Shaping a nanobody against bacterial CutA

How does a binder grip a surface that mixes aromatic rings with carboxylates and exposed backbone? The rings offer area to bury, but polar groups that lose their water need new hydrogen-bond partners. That was the problem at this site on CutA, a bacterial divalent-cation tolerance protein. Every structure and every effect on binding described here was predicted by computer, not measured.

Target sequence: MDYAFILTTVSTEEEGHMIANELVKNKLAACVNIVPKVHSVYEWENAIQNETEVLLMIKTTKAREKDIYQTVQSLHSYDTPELITLPIDNGSDTYLHWLENSVRSTATE

Starting nanobody: EVKLVESGGGLVQPGGSLRLSCAASGFTFSRYTMGWYRQTPGKQRDLVADIKSNGTTNYGDSVKGRFTISRDNTKNTVYLQMNSLKPEDTAVYYCARVYRFRPRPTFYWGQGTQVTVSS

This is the structural model for those sequences.
Amino acid sequence: MDYAFILTTVSTEEEGHMIANELVKNKLAACVNIVPKVHSVYEWENAIQNETEVLLMIKTTKAREKDIYQTVQSLHSYDTPELITLPIDNGSDTYLHWLENSVRSTATE
Amino acid sequence: EVKLVESGGGLVQPGGSLRLSCAASGFTFSRYTMGWYRQTPGKQRDLVADIKSNGTTNYGDSVKGRFTISRDNTKNTVYLQMNSLKPEDTAVYYCARVYRFRPRPTFYWGQGTQVTVSS
Repeated sequence: MDYAFILTTVSTEEEGHMIANELVKNKLAACVNIVPKVHSVYEWENAIQNETEVLLMIKTTKAREKDIYQTVQSLHSYDTPELITLPIDNGSDTYLHWLENSVRSTATE
Repeated sequence: EVKLVESGGGLVQPGGSLRLSCAASGFTFSRYTMGWYRQTPGKQRDLVADIKSNGTTNYGDSVKGRFTISRDNTKNTVYLQMNSLKPEDTAVYYCARVYRFRPRPTFYWGQGTQVTVSS
């Protein structure tokens, strides 16, 4: 079983809660942490931007990755939302067992 | 070169209908949110409706239930069907290509088409 940690940023806590609830309700994610304030610094249109965003930390399995990307892209207010997958190298056995049981596997495993 | 060409504006009586079209070229149309905005003299451009690449739509409060935005990715065209028109809908209507990379959107504007709702 391959466990995954998916990161995305949204513009408001309200949007973050809406996406997090949808992912957990549909058993796509076991847990979503909502970090209410991050500072995003990036270059856009030849200028350095400094924006405040909300970070979602999505705990799931690799098998759910495509469904999560599709769901987040459909709900997200951005046209090109940040969606980055980090593999979970290891974790406590009891936590990873709970994580796996909290999400539905796809037919393709 | 990005190009947005609006058509379909004109004079219409209250209660009437118009359909606006915006033909797009010079970019990969299917990747962008497209929108209709309107402006009266001396005021900022207000959102009328937009439609994401995946078909998700968003409407300004004053036009919900009366206006419908749609897109045809094979024709690189976005449409605004305007029903039950009111004098308050009188404005120049602009097609826009919208890109929200982060919280701040980037706009590319068409030249605009006049809609006048008057007896």

The first design put F101W/R102I into the nanobody's CDR3. The starting sequence could not be placed reliably on CutA, so the old residues had no assignable contacts. The variant scored below the start. Its placement was also uncertain, leaving no structural explanation.

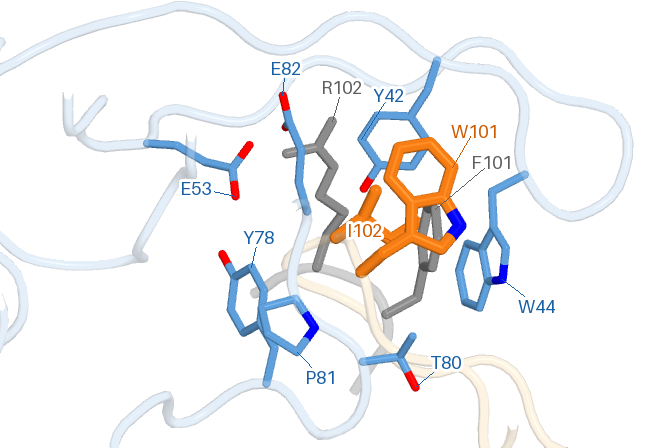
F101W/R102I near target Tyr42, Trp44 and Glu53, with old side chains in gray, new ones in orange and target residues in blue. The close-ups each come from a single predicted structure, whose polar contacts are dashed; the description keeps to bonds found in a majority of the models.

Y99H/R100L changed the preceding pair in CDR3, whose partners were likewise unknown. It too came in below the start and was dropped. A smaller ring and the loss of a positive charge had not produced a dependable binding mode.

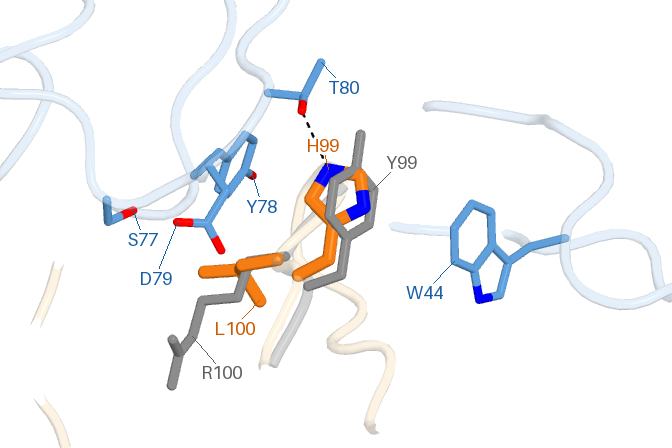
Y99H/R100L beside target Trp44, Tyr78, Asp79 and Thr80.

N58F/R104S paired a CDR2 mutation with one in CDR3, again with no known contacts to lose. This design scored above the start, and both mutations were carried forward. The model now settled on a placement: Phe58 lay against target Ser77, while Ser104 nestled against target Tyr42 and Trp44 and hydrogen-bonded to the tyrosine. A small hydroxyl plausibly suited that aromatic corner better than a long arginine, though either mutation could have supplied the gain.

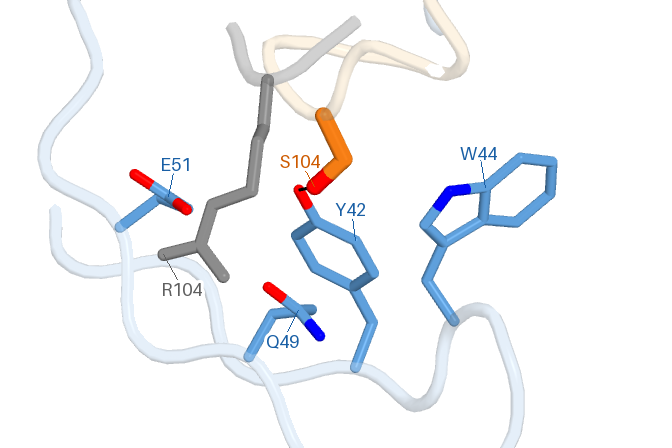
R104S among target Tyr42, Trp44, Gln49 and Glu51.

Next came R102H/P103L/P105A in CDR3. Arg102 had salt bridges to target Glu53 and Glu82, hydrogen bonds to Thr9 and Ser40, contact with Tyr78 and a backbone pairing with Thr80. Pro103 rested against target Glu51, Glu53 and Tyr78, and Pro105 grazed Trp44. The result scored above the best design so far, and all three mutations stayed.

His102 sat against target Tyr42 and Glu53, hydrogen-bonding to the latter. Leu103 met target Ser11, Glu51 and Glu53, with a backbone hydrogen bond to Glu51. Ala105 still only grazed target Trp44, and the binder's Ser104 added a backbone bond to Tyr42. Proline lacks an amide hydrogen and restricts the chain, so replacing two may have let the loop fit well enough to offset the lost salt bridges.

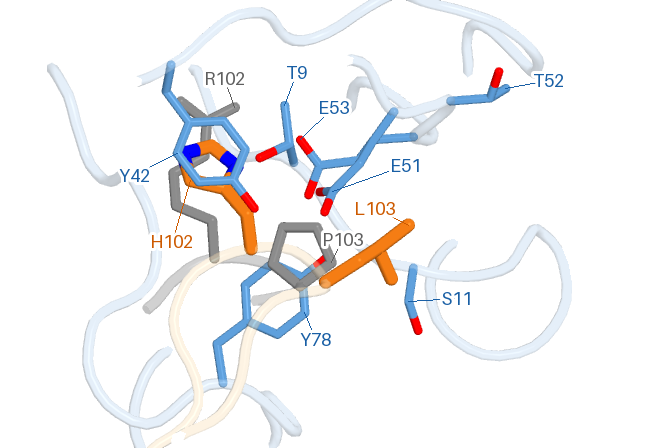
R102H/P103L with target Ser11, Tyr42, Glu51, Glu53 and Tyr78.

T33H/K52Y/L103H involved all three CDRs. Thr33 in CDR1 had hydrogen-bonded to target Asp79, Lys52 in CDR2 had bonded to the target backbone at Gln73, His76 and Tyr78, and Leu103 had lain against Ser11, Glu51 and Glu53. This scored far below the best design so far, and the nanobody could no longer be placed with confidence. The rings may have crowded these sites, but none could be blamed individually.

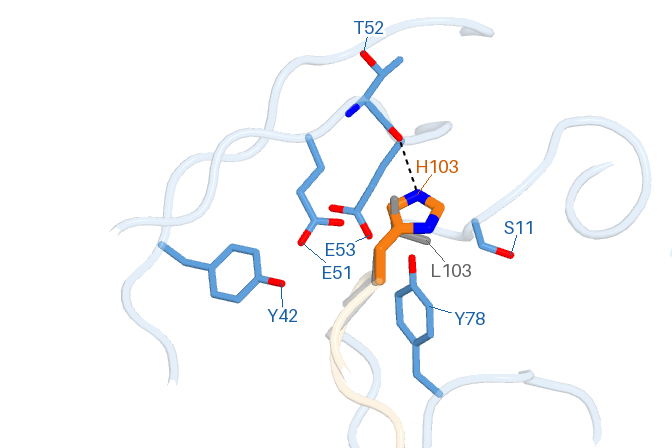
L103H near target Ser11, Glu51 and Glu53.

T33S/L103I revisited the threonine bonded to target Asp79 and the leucine beside target Ser11, Glu51 and Glu53. Conservative as it was, it fell far below the best design so far. Ser33 kept its bond, but Ile103 lost Ser11 and the backbone bond to Glu51 while picking up target Tyr42 and Tyr78. Binder His102 left Tyr42 and bonded to target Thr9, Thr80 and Glu82, and binder Tyr99 and Phe101 lost Trp44 and Tyr42, respectively. Isoleucine branches closer to the backbone than leucine, which may have shifted the whole loop.

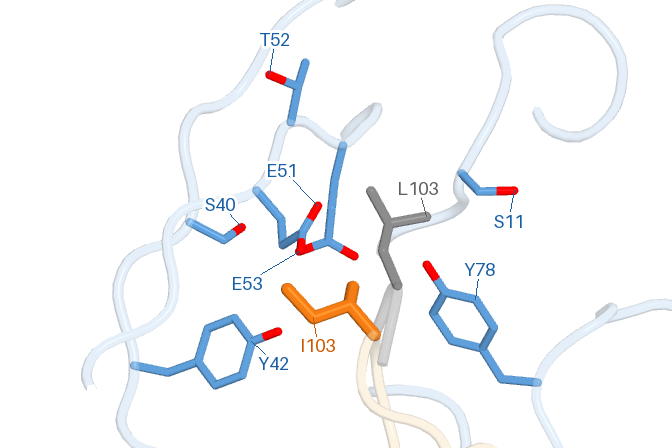
L103I among target Ser11, Tyr42, Glu51, Glu53 and Tyr78.

R100Y replaced a CDR3 arginine that leaned on target Tyr78 and paired its backbone with Asp79 and Thr80. The mutant scored below the best design so far. Tyr100 preserved the contacts with Tyr78 and Asp79 but lost the backbone bond to Thr80. That bond, or the positive charge near an acidic surface, probably mattered.

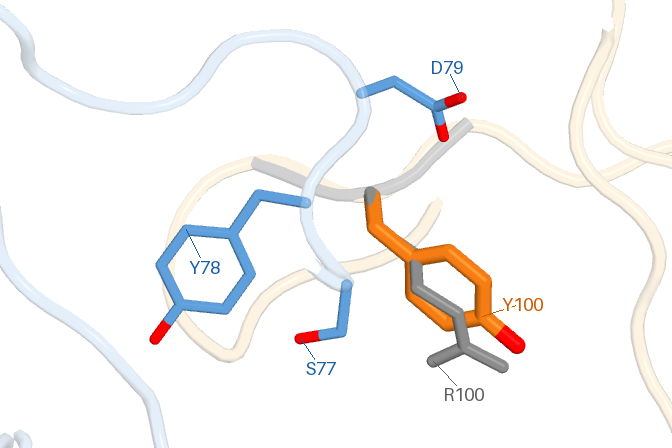
R100Y beside target Ser77, Tyr78 and Asp79.

K52E reversed the charge of the lysine bonded to the target backbone at Gln73, His76 and Tyr78. It landed far below the best design so far, with no trustworthy placement. Backbone carbonyls at the end of a helix suit a positive hydrogen-bond donor, and a carboxylate would be expected to repel them.

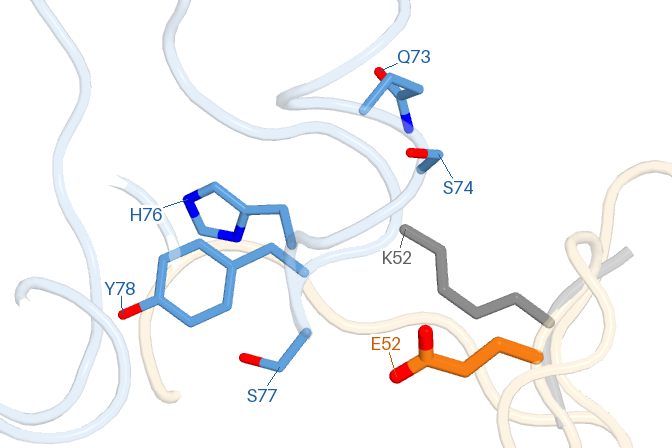
K52E near target Gln73, His76 and Tyr78.

V98H/S104R/T106F enlarged three CDR3 residues. Val98 had brushed target Asp79, Ser104 had bonded to Tyr42 beside Trp44, and Thr106 had hydrogen-bonded to Glu45. The score was far below that of the best design so far, and the complex became ill-defined. Restoring arginine at 104 may have undone an earlier gain, although the other mutations clouded that reading.

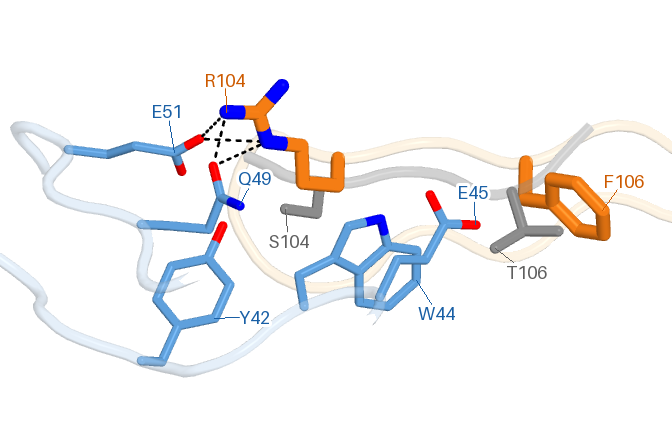
S104R/T106F with target Tyr42, Trp44 and Glu45.

S104P/T106R again changed the serine at target Tyr42 and Trp44 and the threonine at target Glu45. The pair scored far below the best design so far and gave no reliable geometry. Proline has neither serine's hydroxyl nor its amide hydrogen, so lost bonding to Tyr42 was a plausible cause.

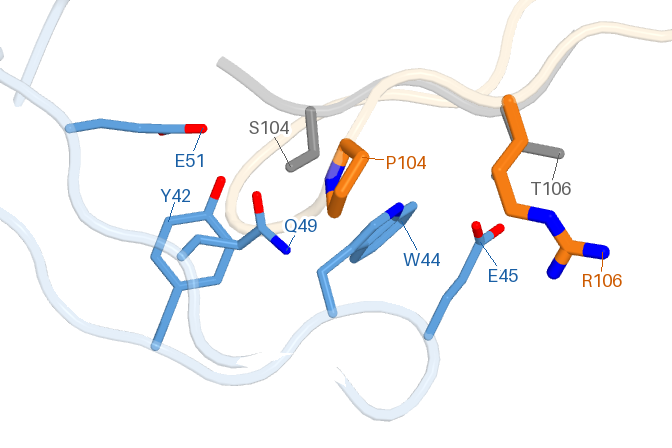
S104P/T106R laid onto the earlier design's pose, near target Tyr42, Trp44 and Glu45.

R100N put a short amide in place of the arginine running along target Tyr78, Asp79 and Thr80. This placed below the best design so far. Asn100 held its backbone bonds to Asp79 but lost Tyr78 and Thr80, and binder Leu103 slipped off target Glu53. As with tyrosine, both the charge and the Thr80 bond had gone, suggesting a shared cause.

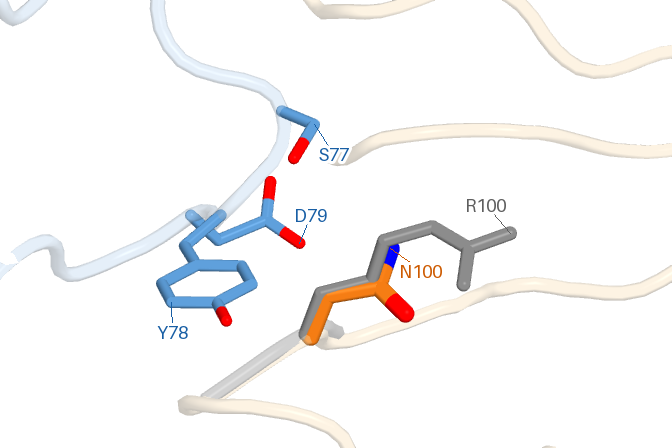
R100N alongside target Ser77, Tyr78 and Asp79.

R100D/T106I altered that same arginine, along with the threonine bonded to target Glu45. The design scored far below the best so far, and its position on CutA was unresolved. An aspartate near target Asp79 and a hydrocarbon facing Glu45 could each have been unfavorable.

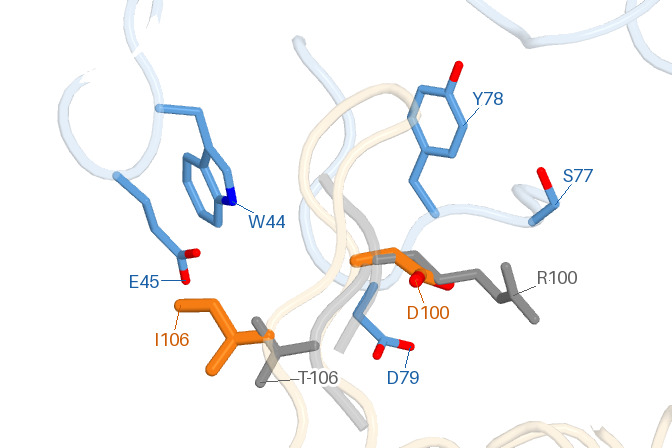
R100D/T106I with target Trp44, Glu45, Tyr78 and Asp79.

In CDR2, N54S shortened an asparagine that only skimmed target Gln73 and Ser74. It scored above the best design so far and was kept. Ser54 tucked against target Ser74 and hydrogen-bonded to its backbone. Binder Lys52 also gained contact with target His76, while Leu103 lost Glu53. The shorter side chain seemed to put a donor at a better distance from the helix end.

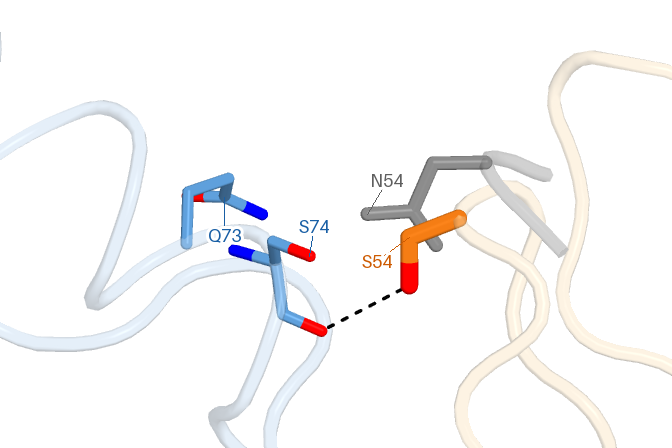
N54S next to target Gln73 and Ser74.

K52H/S104W/T106F introduced three rings, replacing the lysine at target Gln73, His76 and Tyr78, the serine at Tyr42 and Trp44, and the threonine at Glu45. It came out far below the best design so far. His52 touched target Asp79 but retained only the backbone bond to Tyr78. Trp104 lay against both target rings and traded the Tyr42 bond for one to the Glu43 backbone, while Phe106 met Trp44 and gave up Glu45.

Elsewhere, binder Tyr99 lost target Trp44, Phe101 lost both rings, and His102 again bonded to target Thr9, Thr80 and Glu82. The resemblance to T33S/L103I suggested a similarly displaced CDR3.

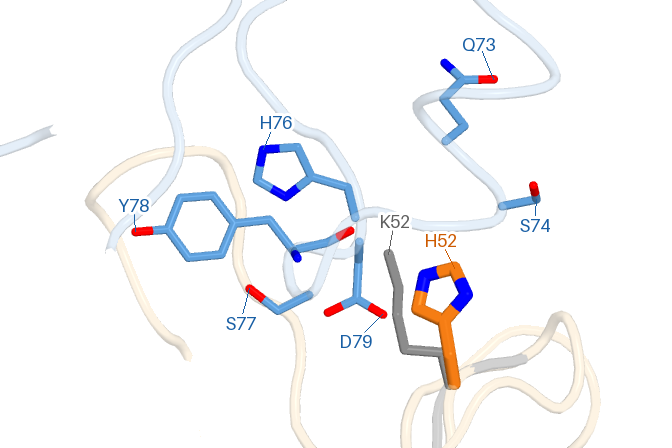
K52H among target Gln73, His76, Tyr78 and Asp79.

S53P/T106R changed a CDR2 serine with no lasting target contact and the threonine bonded to target Glu45. The combination rose above the best design so far, and both mutations were retained. Arg106 stretched along target Trp44 and formed a salt bridge with Glu45, a natural match for a long chain with a positive tip. Pro53 made no steady contact but may have stiffened CDR2, so the credit could not be divided. In hindsight, Pro104 looked the likelier problem in S104P/T106R.

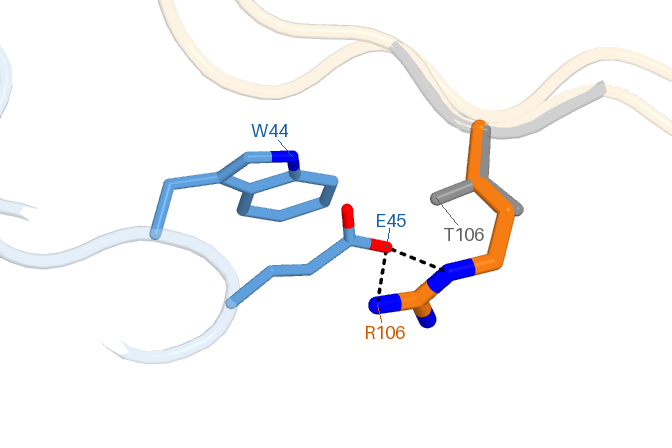
T106R beside target Trp44 and Glu45.

S54V/Y99V replaced the serine bonded to target Ser74 and a tyrosine that spanned target Trp44, Asp79 and Thr80, hydrogen-bonding to the last. This scored far below the best design so far. Val54 touched Ser74 without bonding, Val99 scarcely reached Asp79, and binder Lys52 lost its close fit against target His76. Valine apparently lacked the polarity needed at one position and the reach at the other.

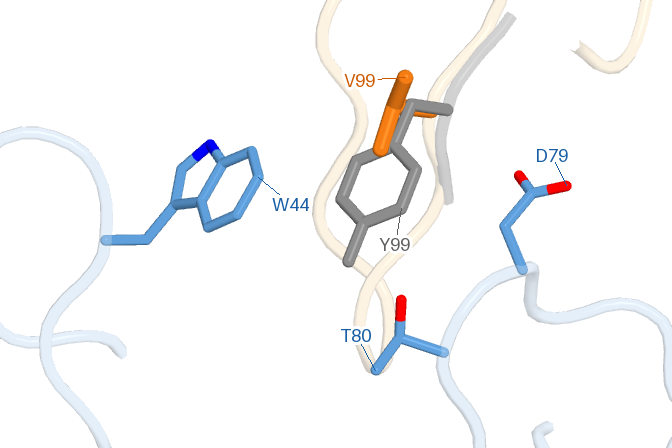
Y99V near target Trp44, Asp79 and Thr80.

F58S/F101S/H102V exchanged three rings for smaller side chains. Phe58 had covered target His76 and Ser77, Phe101 had contacted Tyr42, Trp44 and Thr80, and His102 had engaged Tyr42 and Glu53. The design dropped far below the best so far, and no convincing complex emerged. Lost buried surface was a likely reason, though each ring's share remained unknown.

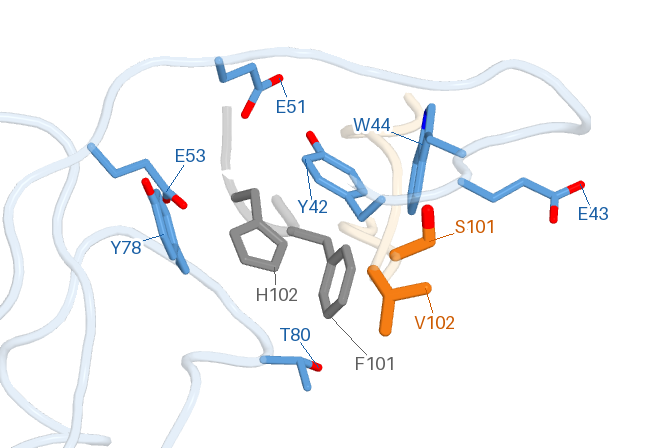
F101S/H102V laid onto the earlier design's pose, with target Tyr42, Trp44, Glu53 and Thr80.

L103Y/S104L changed the leucine at target Ser11 and Glu51 and the serine at target Tyr42 and Trp44. It scored far below the best design so far. Tyr103 touched only Glu51, without the backbone bond. Leu104 contacted target Tyr42, Trp44 and Gln49 but made no hydrogen bonds. Extra bulk seemingly could not repay the lost polar interactions.

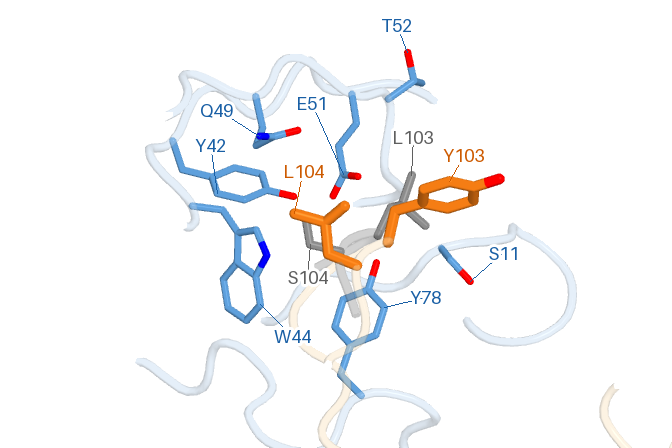
L103Y/S104L among target Ser11, Tyr42, Trp44, Gln49 and Glu51.

The best design overall carried S53P/N54S/N58F/R102H/P103L/R104S/P105A/T106R. It scored far above the start, and its interface was predicted with moderate confidence.

Final nanobody: EVKLVESGGGLVQPGGSLRLSCAASGFTFSRYTMGWYRQTPGKQRDLVADIKPSGTTFYGDSVKGRFTISRDNTKNTVYLQMNSLKPEDTAVYYCARVYRFHLSARFYWGQGTQVTVSS

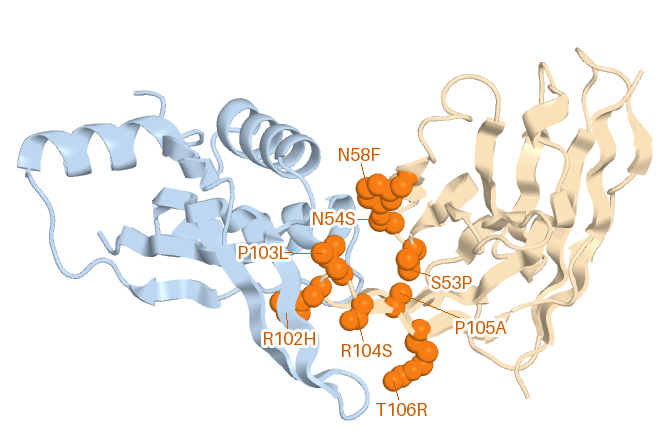
The whole final complex, with CutA in pale blue, the nanobody in pale orange and side chains that differ from the start as orange spheres.

Around the target's helix end and adjoining loop, the predictions favored hydrogen-bond donors on the binder: Lys52 for the backbone of Gln73, His76 and Tyr78, the small hydroxyls of Ser54 and Thr56 for the Ser74 backbone, and Thr33 for Asp79. Binder Phe58 added a ring over target His76 and Ser77.

In CDR3, they favored aromatic Tyr99 and Phe101 against target Trp44 and Thr80, with Arg100 lying on Tyr78 and pairing with the target backbone. Further along, the preferred matches were binder His102 at target Tyr42 and Glu53, Leu103 at Ser11 and Glu51, a small polar Ser104 at Tyr42, and a long positive Arg106 across Trp44 and Glu45. The predictions argued against acids at binder positions 52 and 100, shrinking the interface aromatics, replacing Leu103 with isoleucine or a ring, and putting bulk or proline at 104, though most of those warnings rested on mutations made in combination.